# Side-chain swaps in a nanobody against a MaoC-like domain-containing protein

The target is a MaoC-like domain-containing protein.

Target sequence: MTITYDSVSVGDALPPHTSAPISRHTLALYCGASGDHNPIHVDSDFARSSGMPDVFAHGMLSMAFLAQLLTKWVPQEQIRHWGVRFTSITPVQVKVQCTGKVIEKFEADGERRVRLEITAATDKGQQTLAGDAIVALP

Starting nanobody, numbered sequentially like the target: EVQLVESGGGLVQAGESLRLSCAASGSISSADLVGWYRQPPGKQREGVAAILPYDILYYAESVKGRFAISKANAKNTVYLQMNSLRPEDTAVYYCKVLRNYRLYWGQGTQVTVSS

In silico complex, binder last:
């Protein structure tokens, strides 16, 4: 179904998105694919020696799960802007729970848009990302 | 090569505050981690707080809400503000920096919290 401007209201929630648990295998693959080779994300002995409890997700990987909330809702081409603030680490083996809410409807540049409040948290309840997005709706 | 010098330790009473500083000999703006460990008497070192890329903050559960980590990149300095101190916070506090996949730490500064 195509999401339309007239079909959404301020206060509406997006369909939530929850990741699979972040496996050590996922971190190893992301390490190679992203070029962020920091051992703190893949070597538990290194992470503990640095003062962390264990390895944790690369910051950009945690953002990618939150981006899926948006791209599952609308085509990527309709995303005009999004940004996040990091609030805590995303530990290995947690699920990332992503939610969003329509907070504003407006027009800009001849286009109808919505502003979303978006949030990621672990399945233990700790918020990891807080941010907003602007999406065009037909 | 990064050298780190901690300062600001001392003896305080429970409930008081203390601010630790850590001066780095090189730039900390590109560090993958800047933070603090502590070693309580007769115990192993434990992580206290860290600043990670994208300004992600990490705090050990025992210090959340009481301690605040910050940095001043222009001064190559890391700070730990310690509020509502408890006797169990008594430890040698070490600054740490992760840069170019290497960990650096200093000699430590003693913090003692009396009842």
């Amino acid at each position: 179904m195509t999401i339309t401007y007239d079909s959404v209201s301020v206060g509406d929630a997006l369909p939530p998105h929850t990741s699979a648990p972040i496996s050590r295998h996922t971190l190893a693959l992301y390490c190679g694919a992203s070029g962020d080779h920091n051992p703190i994300h893949v070597d538990s002995d290194f992470a503990r020696s640095s003062g962390m409890p264990d390895v944790f997700a690369h910051g950009m990987l945690s953002m990618a799960f939150l981006a899926q909330l948006l791209t599952k809702w609308v085509p990527q081409e309709q995303i005009r802007h999004w940004g996040v603030r990091f609030t805590s680490i995303t530990p290995v083996q947690v699920k990332v729970q992503c939610t969003g809410k329509v907070i504003e409807k407006f027009e800009a540049d001849g286009e109808r848009r919505v502003r979303l409040e978006i949030t990621a948290a672990t399945d233990k309840g700790q918020q990891t990302l807080a941010g907003d997005a602007i999406v065009a709706l037909p | 090569e990064v050298q780190l010098v901690e300062s600001g330790g001392g003896l305080v009473q429970a409930g008081e505050s203390l601010r630790l500083s850590c001066a780095a000999s090189g730039s900390i703006s590109s560090a993958d981690l800047v933070g603090w460990y502590r070693q309580p008497p007769g115990k192993q070192r434990e992580g206290v707080a860290a600043i990670l890329p994208y300004d992600i903050l990490y705090y050990a559960e025992s210090v959340k809400g009481r301690f605040a980590i910050s940095k001043a990149n222009a001064k190559n300095t890391v700070y730990l503000q310690m509020n509502s101190l408890r006797p169990e916070d008594t430890a040698v506090y070490y600054c740490k920096v992760l840069r170019n996949y290497r960990l650096y730490w200093g000699q430590g500064t003693q913090v003692t919290v009396s009842s």

All structures here are computed, and every binding outcome is a prediction drawn from them, not a measurement.

## 1. D32E and K96N

In the binder, CDR1 residue D32 packs against and hydrogen-bonds to target N38, while CDR3 residue K96 rests on target S50 and hydrogen-bonds to its backbone. The swaps give a predicted gain and become part of the template, the best design so far. E32 only grazes N38, and N96 keeps the backbone bond with a shorter, neutral side chain. These reduced contacts do not explain the gain, and neither swap can be credited alone.

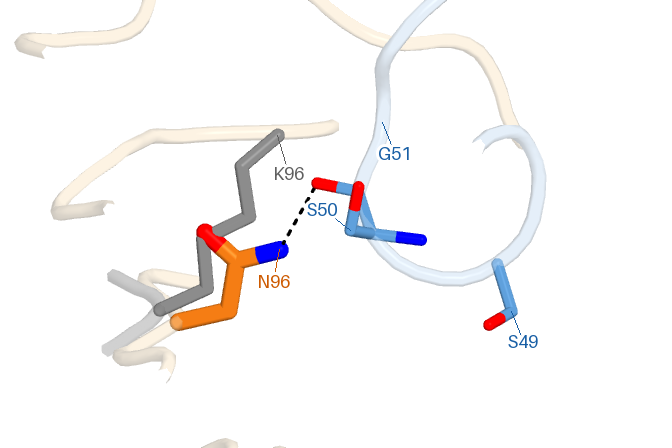
K96N beside target S49, S50 and G51, with the old side chain gray, the new one orange and target residues blue. Each close-up shows one of several predicted models, with close polar atoms joined by dashes; the discussion ignores those that don't recur across predictions.

## 2. Y58F

This step removes the hydroxyl from binder Y58, a CDR2 residue lying against target M52 and P53. The swap is predicted to be harmless, and the template stays as it is. F58 keeps those contacts and also reaches target I89, suggesting that the hydroxyl is dispensable on this nonpolar patch.

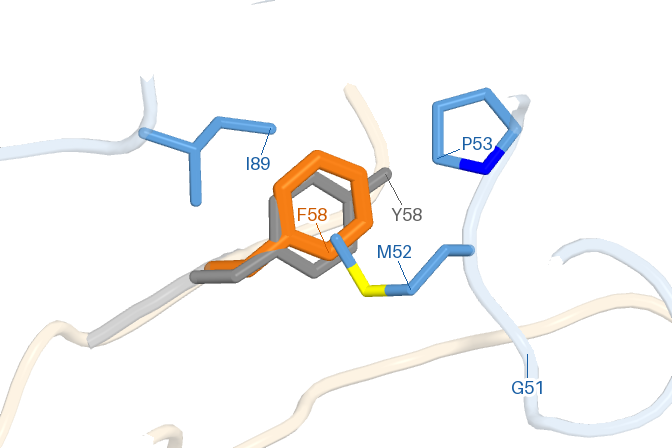
Y58F with target G51, M52, P53 and I89.

## 3. P53E and Y58F

Binder P53, in CDR2, has no consistent target contact, and its swap accompanies the same change to Y58 over target M52 and P53. The pair is predicted to be helpful and enters the template. F58 retains the tyrosine's partners, and binder Y54 picks up packing on target G59. Because Y58F alone makes little difference, P53E probably drives the gain, at least alongside F58. Its position near the like-charged target D36 offers no explanation, although removing proline may let the loop settle differently.

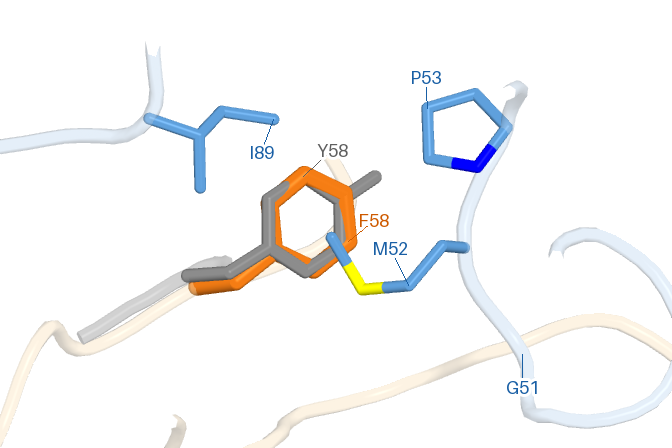
Y58F among target G51, M52, P53 and I89.

## 4. L52Y and Y101S

Binder L52, in CDR2, touches target M52 and F56, while Y101, in CDR3, covers target H37, N38 and P39. A large predicted loss follows, and the template is kept. The variant has no reliable modelled pose. Tyrosine may crowd the leucine's site, and serine would give up the ring's broad contact, but the effects cannot be separated.

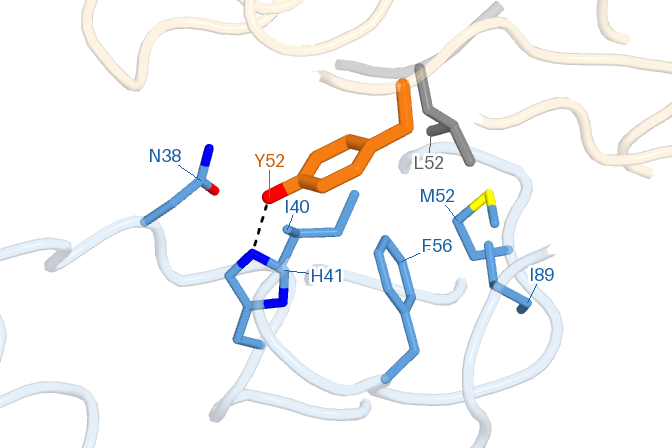
L52Y near target N38, I40, H41, M52, F56 and I89.

## 5. L52F

Here a single swap puts an aromatic ring in place of binder L52, against target M52 and F56. It is predicted to be very harmful and is dropped. Again the binder cannot be placed with confidence. Since phenylalanine is also nonpolar, size or shape is the likely problem, which could account for step 4 as well.

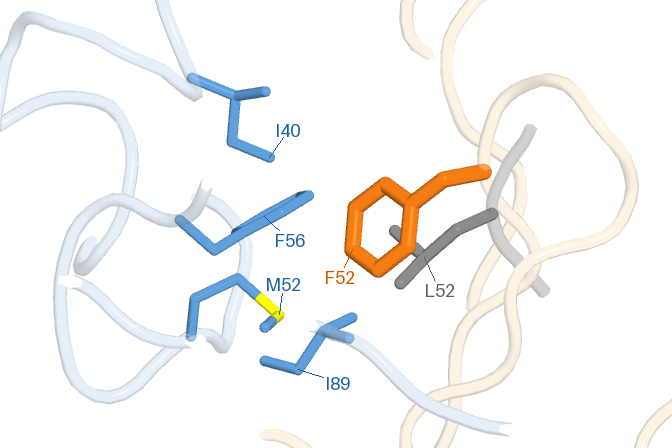
L52F with target I40, M52, F56 and I89.

## 6. F58L and L98E

Binder F58 lies on target M52 and P53, and CDR3 residue L98 contacts target I40 and F46. Together the swaps bring a large predicted loss, so neither is kept. No dependable pose emerges. Losing the ring at 58, placing a charge beside nonpolar I40 and F46, or both could be responsible.

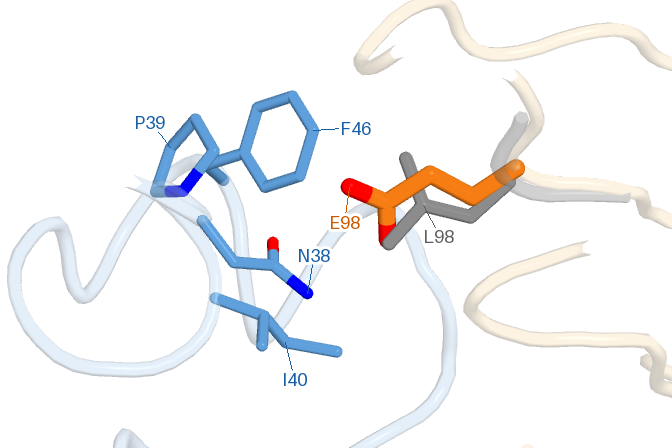
L98E, overlaid on the template's pose, with target N38, P39, I40 and F46.

## 7. L98V

This swap shortens binder L98, the residue against target I40 and F46. Predicted binding is essentially unchanged, and the template keeps leucine. V98 still meets F46 but no longer reaches I40, so the I40 contact appears to contribute little.

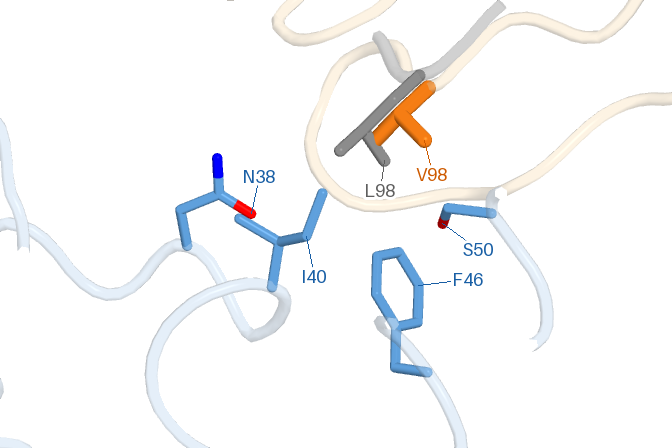
L98V beside target N38, I40, F46 and S50.

## 8. Y54M and L103D

In CDR2, binder Y54 sits against target G59, M60 and F86; in CDR3, L103 sits against target F46, S49 and S50. The combination is predicted to be very harmful and is discarded. Without a trustworthy pose, the cause is uncertain. Methionine lacks tyrosine's flat face, and aspartate would bring a charge next to the F46 ring.

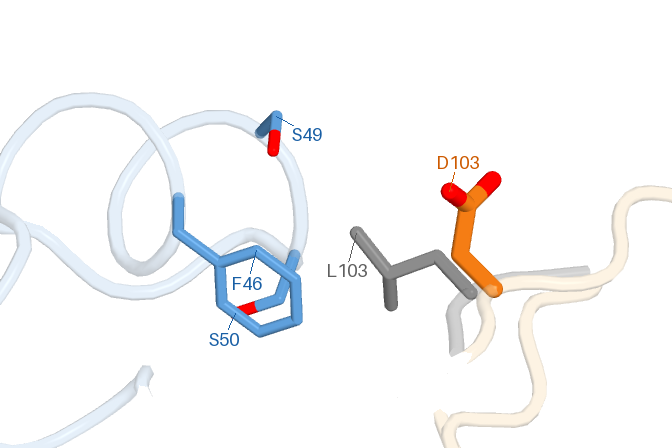
L103D, overlaid on the template's pose, with target F46, S49 and S50.

## 9. I56F and Y101S

Binder I56, in CDR2, contacts target F86 and S88, and Y101 lies along target H37, N38 and P39. The result is a large predicted loss, leaving the template in place. The modelled placement is again unreliable. Y101S appears in both this step and step 4, which casts suspicion on it, but it is never tested alone and F56 may simply be too bulky for the binder at this site.

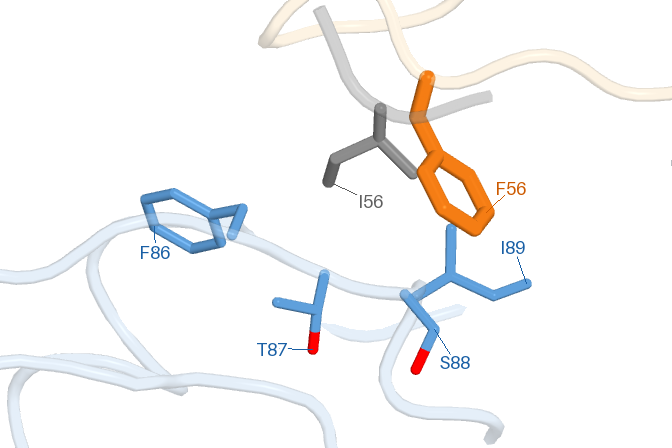
I56F with target F86, T87, S88 and I89.

## 10. I56L and L103H

These swaps replace binder I56, next to target F86 and S88, and binder L103, next to target F46, S49 and S50. They produce a large predicted loss and are not carried forward.

L56 keeps the isoleucine's partners and adds target I89, while H103 leaves S49 and hydrogen-bonds to S50. Binder Y37 and Y101 gain bonds to the target backbone at S50 and N38, respectively. However, binder N96 loses its bond to S50, L33 loses target M52, and L98 loses target I40. The new contacts may therefore reflect a shifted, poorer fit, which either swap could cause.

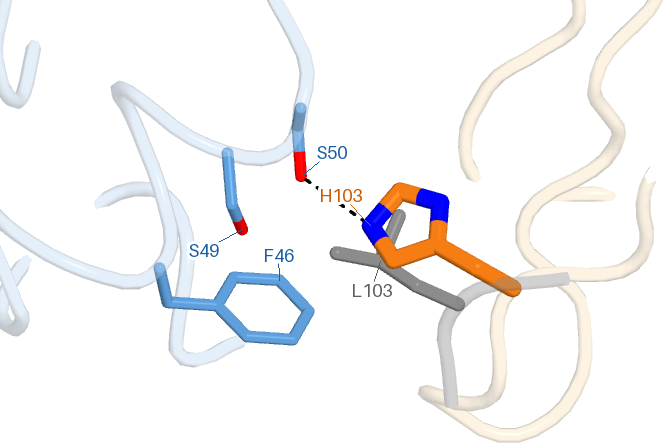
L103H beside target F46, S49 and S50.

## 11. Y54K

Lysine replaces binder Y54, whose ring meets target G59, M60 and F86. The swap is predicted to be harmful, so tyrosine stays. K54 retains only F86. Elsewhere, binder Y37 gains bonds to the backbone of target S49 and S50, E53 moves away from target D36, and L98 leaves target I40. A flexible, charged chain probably covers this largely nonpolar surface less well than a ring.

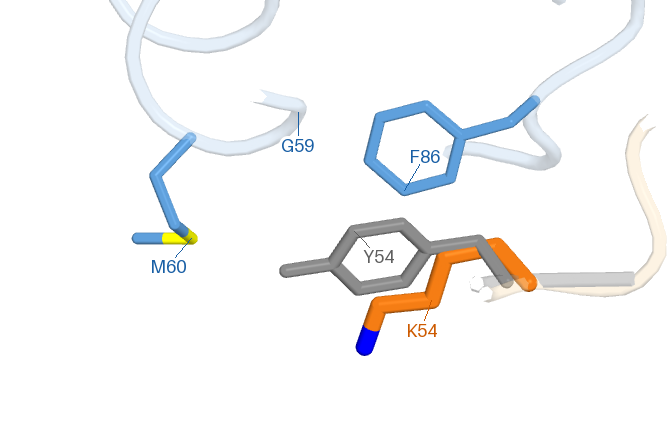
Y54K with target G59, M60 and F86.

## 12. L52Q and F58H

Binder L52 and F58 share target M52, with L52 also touching target F56 and F58 touching target P53. Changing both leads to a large predicted loss, and the template stands. No convincing pose is found. Both replacements are more polar and may suit this hydrophobic patch poorly, though their separate effects are unknown.

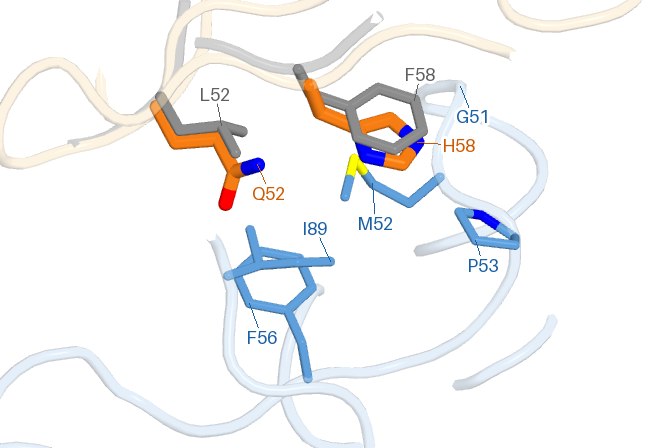
L52Q and F58H with target G51, M52, P53, F56 and I89.

## 13. Y54R and Y101R

Arginine replaces both binder Y54, at target G59, M60 and F86, and binder Y101, at target H37, N38 and P39. This pair is predicted to be harmful and is set aside. R101 preserves the tyrosine's contacts, whereas R54 keeps M60 and F86 but misses G59. The resemblance to Y54K suggests that position 54 contributes, without clearing R101.

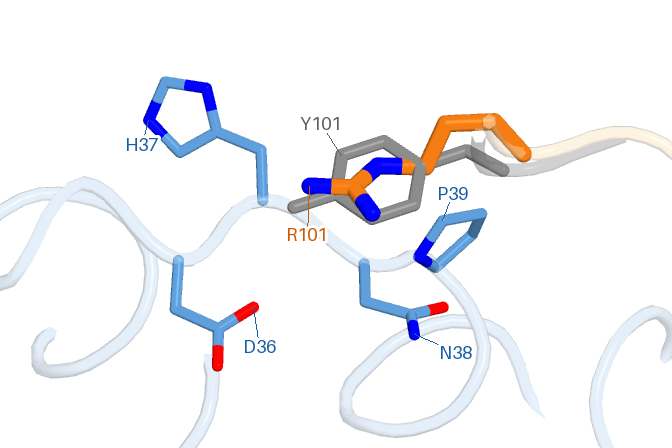
Y101R beside target D36, H37, N38 and P39.

## 14. Y54F and L103V

This step trims binder Y54, against target G59, M60 and F86, and binder L103, against target F46, S49 and S50. A predicted loss results, and both original residues remain. F54 loses M60, and V103 reaches only F46. Even conservative swaps thus reduce coverage, a plausible cause that cannot be assigned to either position alone.

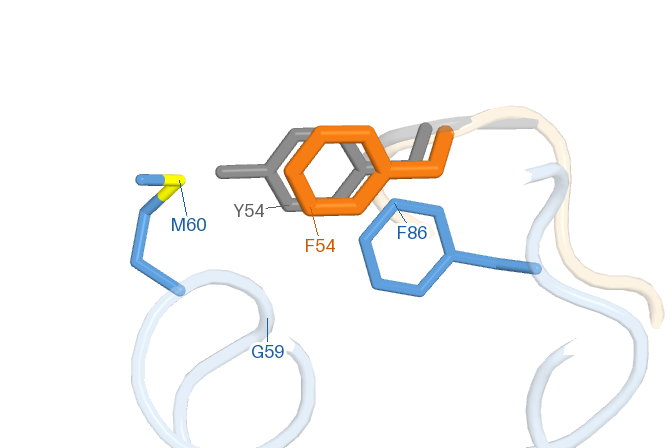
Y54F with target G59, M60 and F86.

## 15. E53Y and I56S

Binder E53 sits near the like charge of target D36, and I56 rests on target F86 and S88. Their replacement gives a predicted loss, with no change to the template.

Y53 only brushes target D36, N38 and H41. S56 keeps F86 and hydrogen-bonds to the backbone of target S88 and I89. Binder L57 also forms a backbone bond with I89, F58 packs against it, and K64 bonds to target Q126. These additions apparently fail to offset the removal of isoleucine's nonpolar bulk, of the glutamate, or of both.

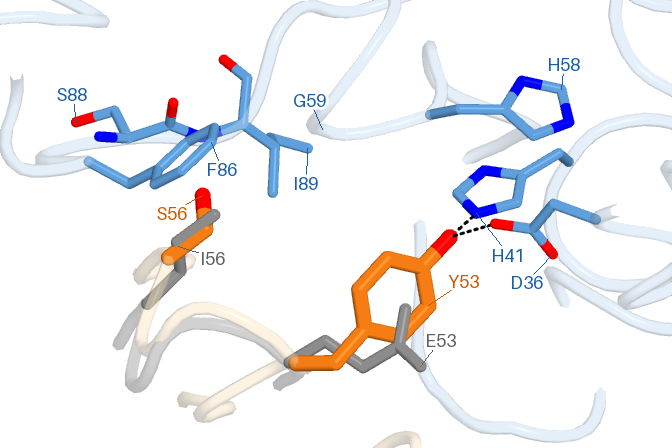
E53Y and I56S with target D36, H41, H58, G59, F86, S88 and I89.

## 16. L98N

A neutral amide replaces binder L98 beside target I40 and F46. The swap yields a predicted gain and joins the template. N98 gives up that packing for a hydrogen bond to target S50, and binder F58 gains contact with target I89. Together with the harmless L98V, this suggests that leucine's bulk is unnecessary and that a polar partner for S50 is more useful.

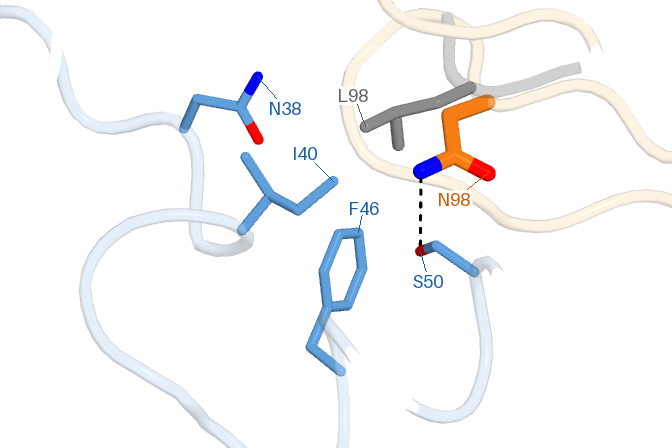
L98N with target N38, I40, F46 and S50.

## The best design and what the target favors

The best design carries D32E, P53E, Y58F, K96N and L98N. It shows a large predicted gain over the start and has a confidently modelled interface.

Final sequence: EVQLVESGGGLVQAGESLRLSCAASGSISSAELVGWYRQPPGKQREGVAAILEYDILFYAESVKGRFAISKANAKNTVYLQMNSLRPEDTAVYYCNVNRNYRLYWGQGTQVTVSS

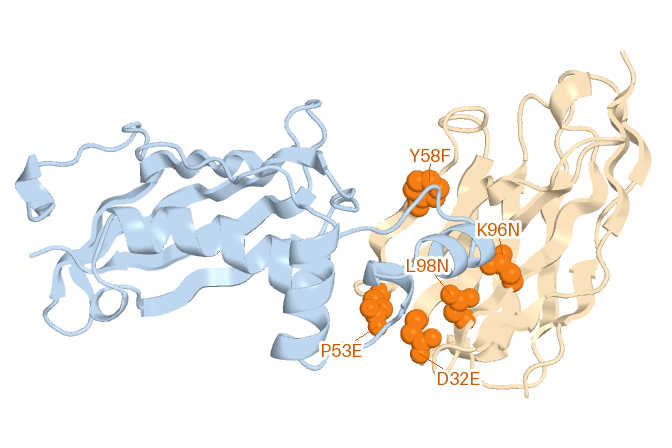
The whole final complex, with the target pale blue, the binder pale orange and side chains that differ from the start as orange spheres.

The predictions favor close nonpolar packing from CDR2. Binder L52 meets target M52 and F56, and phenylalanine or tyrosine at 58 covers target M52 and P53, with L33 also touching M52. Y54 lies on target G59 and F86, and I56 on F86 and S88. Glutamate is favored at binder position 53 despite the nearby target D36, for reasons the contacts leave open.

In CDR3, the predictions favor neutral asparagines at 96 and 98 that hydrogen-bond to target S50. They also support keeping Y101 against target H37, N38 and P39, and L103 against target F46 and S49, although those positions and I56 are changed only in paired swaps.

The clearest things to avoid are an aromatic ring at binder position 52 and lysine at 54. Paired swaps also argue, less firmly, against polar residues on the target M52 patch and acidic residues beside target F46. Extra hydrogen bonds do not ensure a predicted gain when the surrounding fit is disturbed.